A nanobody against ribosomal protein L24

A cysteine flanked by two alanines, where a loop runs into a strand, marks this site on the 50S ribosomal protein L24 of Desulfonatronovibrio hydrogenovorans. The binder is a 124-residue nanobody that meets it with CDR2 and CDR3. All structures and outcomes here are computed by modelling, and none has been checked by experiment.

Target: MISMKIRQNDKVMIVSGKDKSKIGKVVKILSNDNKVLVEGLNKVKRHVKPNPYKQEQGGIKEIESPVHVSNVRVVCDACANPTKIGYRFTEDGKKIRYCKKCDENF

Starting nanobody: QVQLVESGGGLVQAGGSLTLSCVASGRTSSIKMMGWFRQAPGKEREFVAAINPSYGLANYADSVKGRFTISRDDAKNTVYLQMNSLKPEETAVYYCAAKLRITPYTTPEYYDYWGQGTQVTVSS

This is the structural model for those sequences.
Amino acid sequence: MISMKIRQNDKVMIVSGKDKSKIGKVVKILSNDNKVLVEGLNKVKRHVKPNPYKQEQGGIKEIESPVHVSNVRVVCDACANPTKIGYRFTEDGKKIRYCKKCDENF
Amino acid sequence: QVQLVESGGGLVQAGGSLTLSCVASGRTSSIKMMGWFRQAPGKEREFVAAINPSYGLANYADSVKGRFTISRDDAKNTVYLQMNSLKPEETAVYYCAAKLRITPYTTPEYYDYWGQGTQVTVSS
Repeated sequence: MISMKIRQNDKVMIVSGKDKSKIGKVVKILSNDNKVLVEGLNKVKRHVKPNPYKQEQGGIKEIESPVHVSNVRVVCDACANPTKIGYRFTEDGKKIRYCKKCDENF
Repeated sequence: QVQLVESGGGLVQAGGSLTLSCVASGRTSSIKMMGWFRQAPGKEREFVAAINPSYGLANYADSVKGRFTISRDDAKNTVYLQMNSLKPEETAVYYCAAKLRITPYTTPEYYDYWGQGTQVTVSS
């Protein structure tokens, strides 16, 4: 199984497509698909059918669609740059993420 | 060399607003971050806000989030700090700073160039 470097609540930048260079917070990890949902980004228009049992009118709505992890970069909180994630071990042996650009821990 | 010149300081009543400007000149293409720090009498210089010119990313100290806005005019090599809802404890000399390396943005020691400062006084 591929280990996901991106975590829920990470700040990420979209690096391709219509939302290129926009930044948002990861709200859900879809690890089976290697995708993430980013708050307010990658919206698509969908025709939502009426559902009379729930009293829903339907129509065209913009909803967030998952983005593949290859199309996002984590933004480092310390240096404010999109970056690649590295791993290192603390004195206690705990594995932690760090920013490869500024060498600060996440 | 980079030269930084601040302006826009002055006296304002609590709850008021001010806009600070910082004009950069010289080798400005080498700048990786521009920001604002402030120093009240008897206190250490503290981070206020910074902007990453390559991505337009703004970052703020927790104490000013929602009240201050940092922005940049690339054509004029000018960074602005819009300060709203000012409080008396924000009385300080405000410094513009620039750094040439990708380093943590809240640490003053990583900033290579500094302006002379502009006084902001917020009266009760």

Numbering is sequential along each chain, with no antibody scheme. Each trial makes replacements in the incumbent, the best binder so far, and is compared with it.

What does M to I at position 33, in CDR1, do?

Prediction: Binding is weaker. The methionine only grazes target C79 and A80, yet with isoleucine the model cannot place the binder reliably. A branched side chain may fit this edge less well than a flexible one.

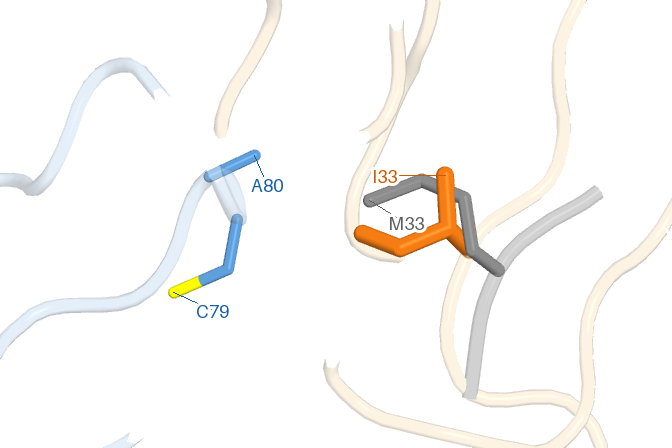
M to I at position 33 near target C79 and A80, with the old side chain gray, the new one orange and target residues blue. Dashes in these pictures mark polar contacts in a single prediction; the text goes by what most predictions agree on, which may be fewer bonds.

How does Y to N at position 105, in CDR3, fare?

Prediction: Binding is stronger, and this design becomes the incumbent. The tyrosine lies against target A78, C79 and A80 and hydrogen-bonds to the D77 backbone. Asparagine keeps the backbone-to-backbone bond with A78 and the C79 contact, and adds a hydrogen bond to the C79 backbone, while binder N59 now bonds to the D77 backbone. A small amide plausibly suits a loop with accessible backbone.

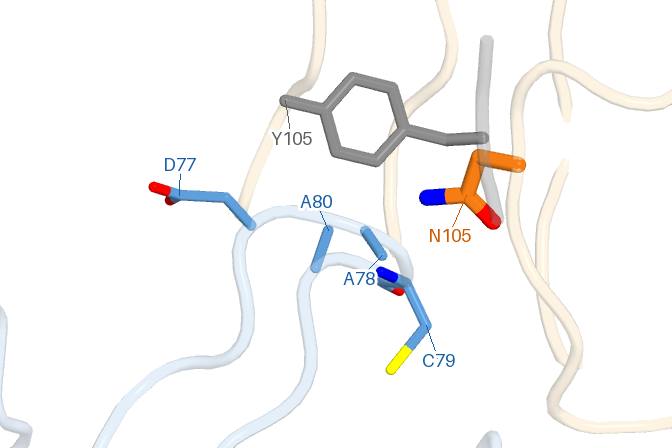
Y to N at position 105, with target D77, A78, C79 and A80.

What follows from T to S at position 103, in CDR3?

Prediction: Binding is much weaker, and no dependable complex emerges. The threonine merely brushes target A78, C79 and C102, so contacts do not explain the loss. Its branched shape may help organize CDR3.

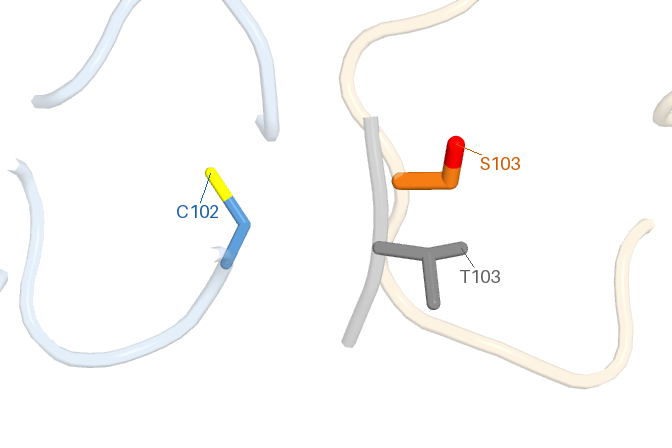
T to S at position 103, with target C102.

What about L to I at position 57, in CDR2, with T to R at position 106, in CDR3?

Prediction: The pair gives stronger binding and is carried forward. Isoleucine rests on target I23, V75, A80 and N81, as leucine does. The threonine has no lasting contact, whereas arginine just reaches target D77, a natural partner for its positive charge. Binder P104 picks up target A78, although binder N105 loses its hold on A78 and C79. Neither replacement can take the credit alone.

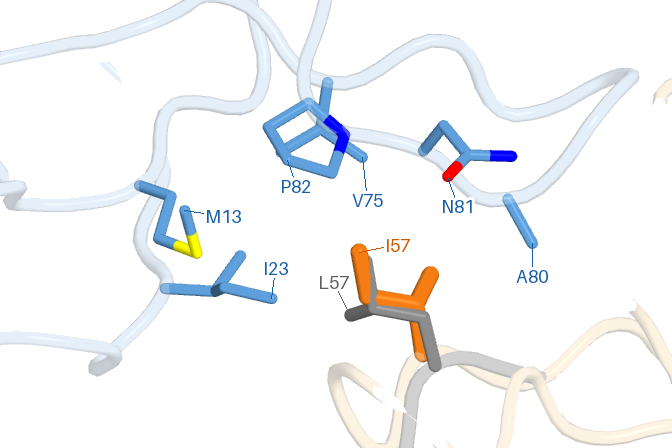
L to I at position 57, with target I23, V75, A80 and N81.

How does the binder take I to V at position 57 with P to Q at position 104, in CDR3?

Prediction: Binding turns far weaker, and its placement is uncertain. In the incumbent, I57 covers the patch around target I23 and V75, and P104 lies against target A78, C102 and E104. Valine shortens one side chain and glutamine removes the rigid ring of the other, but this trial cannot separate their effects.

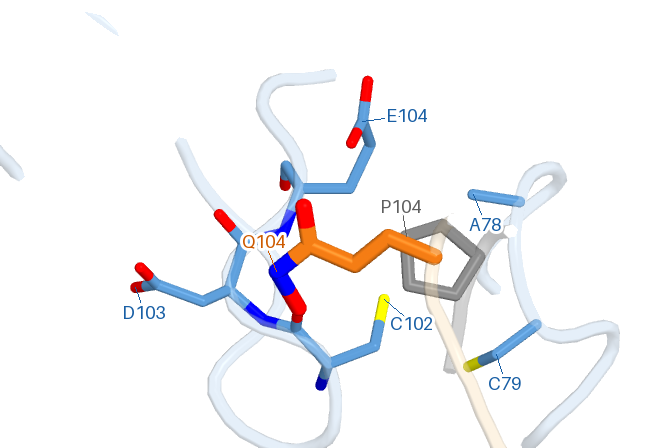
P to Q at position 104, with target A78, C102 and E104.

What comes of N to T at position 52, in CDR2?

Prediction: Much weaker binding results, with no convincing arrangement of the chains. The asparagine hydrogen-bonds to target N81 and the A80 backbone. Threonine is polar too, but probably lacks the reach and geometry to stand in for the amide.

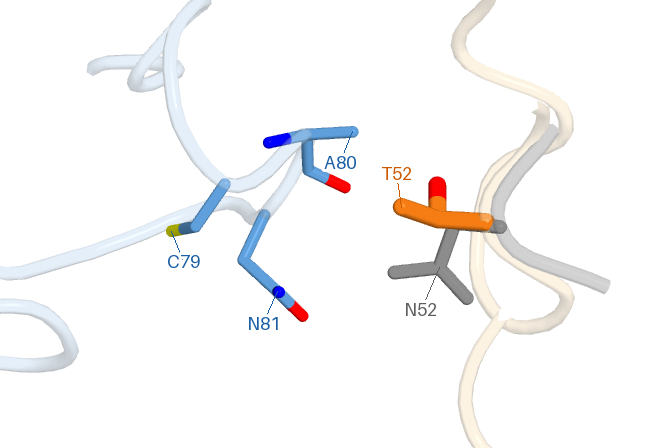
N to T at position 52, laid onto the earlier design's pose, with target C79, A80 and N81.

What is the effect of Y to D at position 55, in CDR2?

Prediction: Binding is far weaker, and the model settles on no clear complex. The tyrosine ring leans on target M13 and P82. A short, charged aspartate is likely a poor cover for that nonpolar surface.

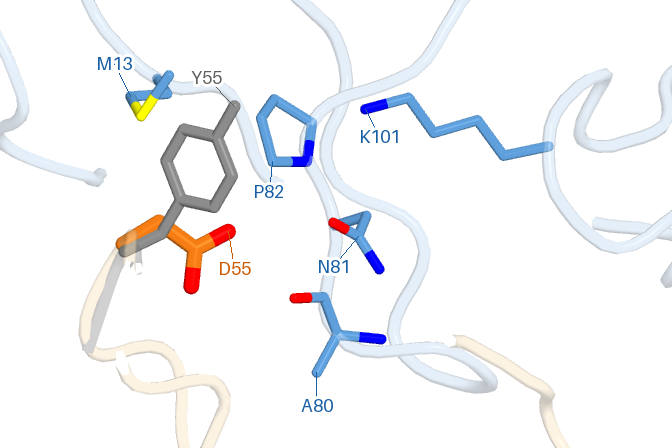
Y to D at position 55, laid onto the earlier design's pose, with target M13 and P82.

What does I to V at position 57 do alone?

Prediction: It makes binding much weaker, again without a trustworthy placement. Valine is just one carbon smaller than isoleucine, but may fall short of spanning target I23, V75, A80 and N81. This replacement could by itself account for the loss in the earlier pairing with glutamine.

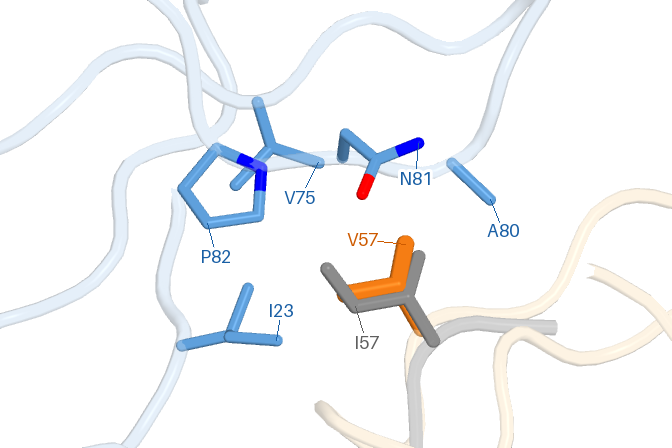
I to V at position 57, with target I23, V75, A80 and N81.

And M to W at position 33?

Prediction: Binding is far weaker, with the binder's position left unresolved. In this incumbent the methionine sits against target A80. Since both isoleucine and the bulky tryptophan lose ground, the space may need a slim, unbranched chain.

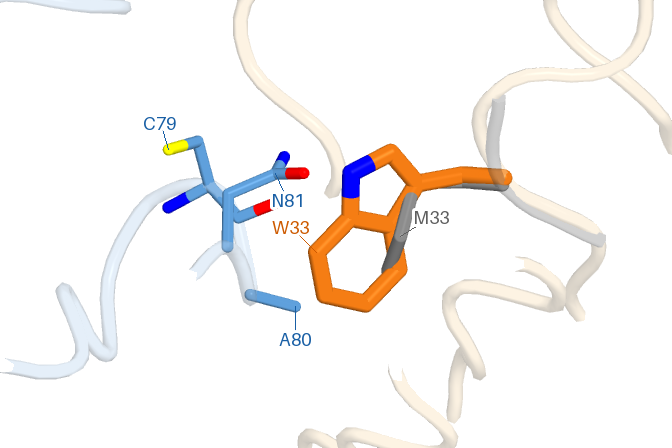
M to W at position 33, laid onto the earlier design's pose, with target C79, A80 and N81.

How does N to F at position 59, in CDR2, turn out?

Prediction: Binding is much weaker here, and no reliable complex forms in the model. The asparagine hydrogen-bonds to the backbone of target D77 and A78. Phenylalanine's side chain cannot make those bonds, and its ring may crowd the loop.

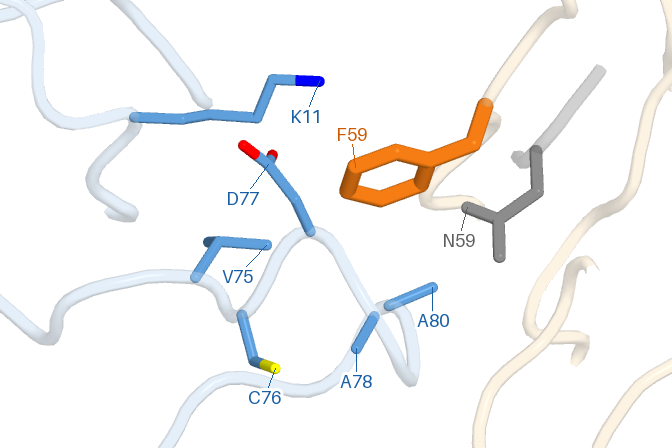
N to F at position 59, with target V75, D77 and A78.

What happens with S to D at position 54, in CDR2?

Prediction: Binding becomes stronger, giving a new incumbent. Neither side chain keeps steady contact with the target, so the effect is probably indirect. Binder N105 recovers its bonds to the backbone of target A78 and C79, and binder I102 gains target N81. Meanwhile binder M33, I57 and P104 let go of target A80, N81 and A78, respectively.

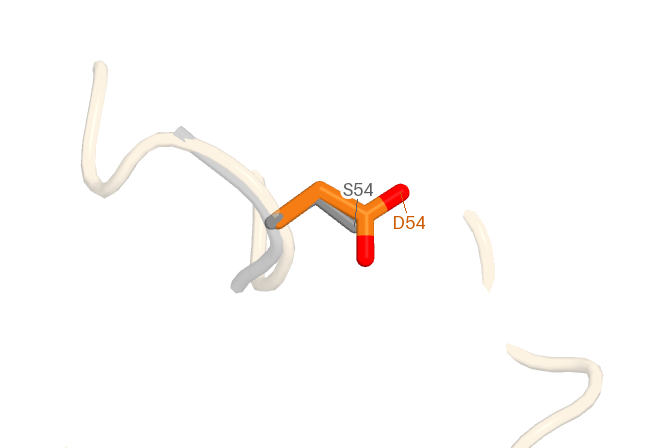
S to D at position 54, with no target residue close enough to be drawn.

What does P to V at position 104 bring?

Prediction: Weaker binding follows. Valine touches target E104 as proline does, but binder R106 loses the salt bridge and backbone hydrogen bond it makes with target D77 in the incumbent. Proline's ring may hold CDR3 in a shape that aims the arginine.

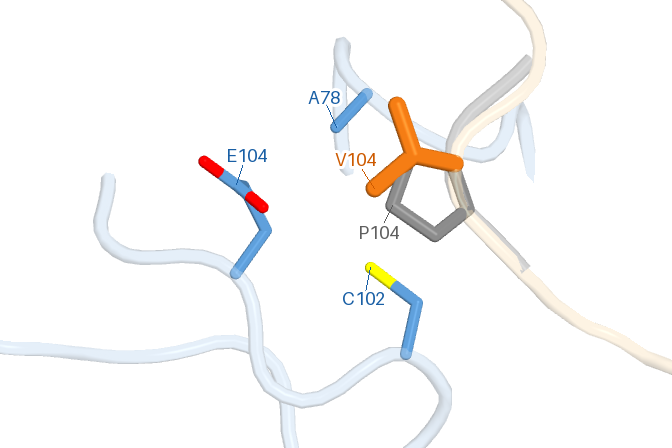
P to V at position 104, with target A78, C102 and E104.

What about I to L at position 57 with N to Y at position 105?

Prediction: Restoring these starting residues makes binding weaker. Leucine keeps target I23 but trades V75 and A80 for M13. Tyrosine regains its original contacts and gives up the bond to the target C79 backbone. It also bonds to the target D77 backbone while binder N59 stops doing so, suggesting that they compete. The loss cannot be assigned to either replacement alone.

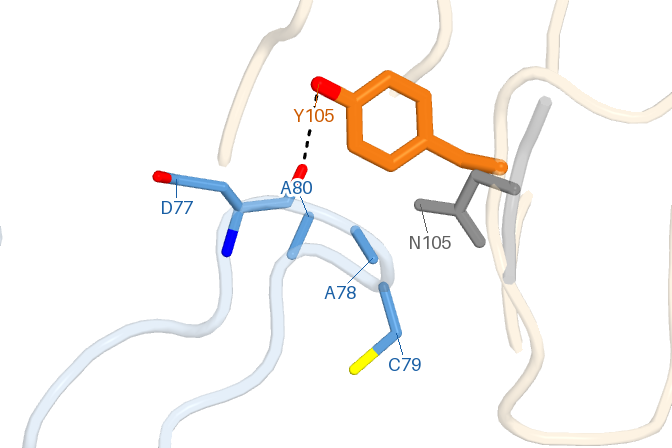
N to Y at position 105, with target D77, A78, C79 and A80.

How does I to L at position 57 go with T to Y at position 103?

Prediction: Binding is far weaker. Leucine contacts target I23, V75 and A80 just as isoleucine does, tyrosine only skims target C79 and C102, and binder I102 loses target N81. These small shifts hardly explain so large a drop, and neither replacement is isolated.

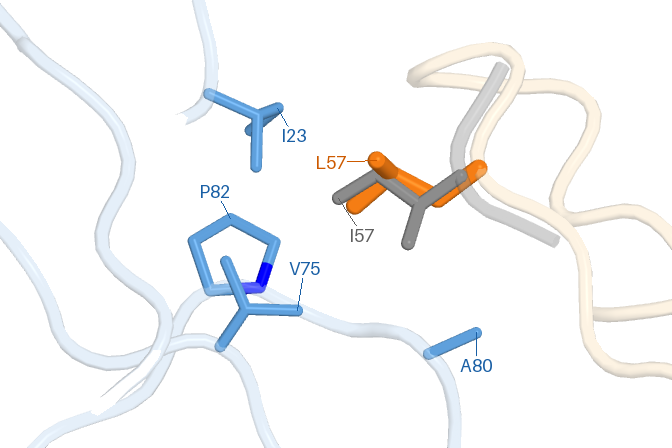
I to L at position 57, with target I23, V75, A80 and P82.

What results from Y to I at position 55 with I to R at position 102, in CDR3?

Prediction: Together they leave binding much weaker and the complex ill defined. Position 55 loses the ring that covers target M13 and P82. Binder I102 nestles against target C79, N81 and K101, where arginine would bring a positive charge near a lysine. Either could be responsible.

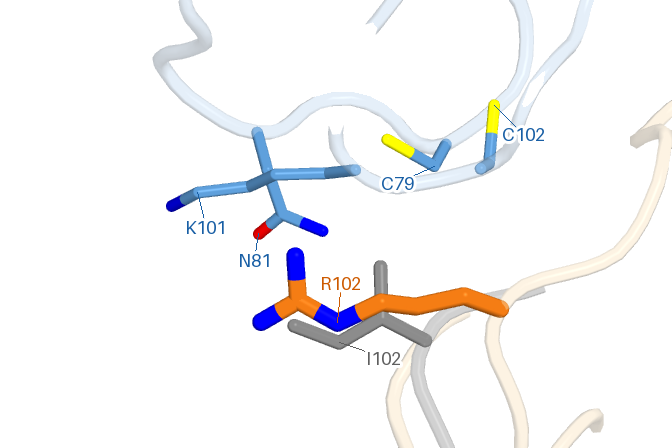
I to R at position 102, with target C79, N81, K101 and C102.

What of N to L at position 52 with P to V at position 104?

Prediction: Binding is far weaker, and the model finds no secure placement. Leucine's side chain cannot reproduce the hydrogen bonds to target A80 and N81. Valine, replacing the proline against target E104, costs less on its own, which points to position 52 for the extra loss.

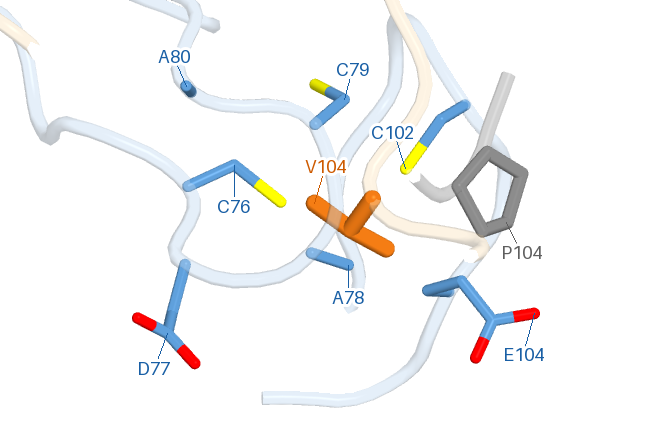
P to V at position 104, laid onto the earlier design's pose, with target D77, A78, C102 and E104.

What does P to I at position 104 do?

Prediction: Binding is weaker. As with valine, contact with target E104 survives while binder R106 parts from target D77. This supports the idea that proline matters for loop shape.

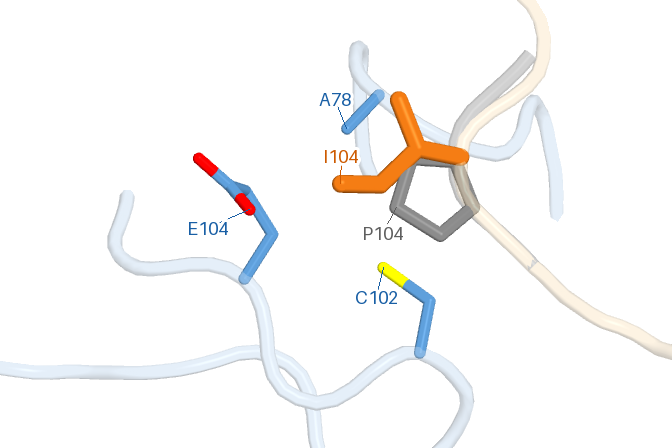
P to I at position 104, with target A78, C102 and E104.

The best design overall carries S to D at position 54, L to I at position 57, Y to N at position 105 and T to R at position 106. Its predicted binding is far stronger than the starting design's, and its interface is modelled with moderate confidence.

Final nanobody: QVQLVESGGGLVQAGGSLTLSCVASGRTSSIKMMGWFRQAPGKEREFVAAINPDYGIANYADSVKGRFTISRDDAKNTVYLQMNSLKPEETAVYYCAAKLRITPNRTPEYYDYWGQGTQVTVSS

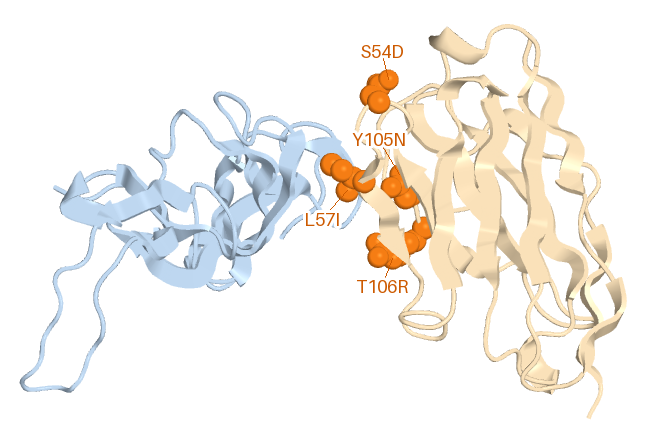
The whole final complex, with the target pale blue, the binder pale orange and the side chains that differ from the start as orange spheres.

What does this target want from a binder? The predictions favor small amides at binder positions 52, 59 and 105, bonding to the target backbone along D77 to A80 and to N81. Around them they favor nonpolar cover: the binder's Y55 ring on target M13 and P82, its I57 on target I23, V75 and A80, and its I102 beside target C79. Binder R106 pairs with target D77, apparently helped by binder P104, though neither R106 nor I102 is tested alone.

The predictions also favor keeping binder M33 and T103 and adopting D54, despite their sparse or absent contacts. They argue against shrinking position 57, putting aspartate in place of the ring at 55, giving up the proline at 104, or exchanging the amides for side chains that cannot match their hydrogen bonds.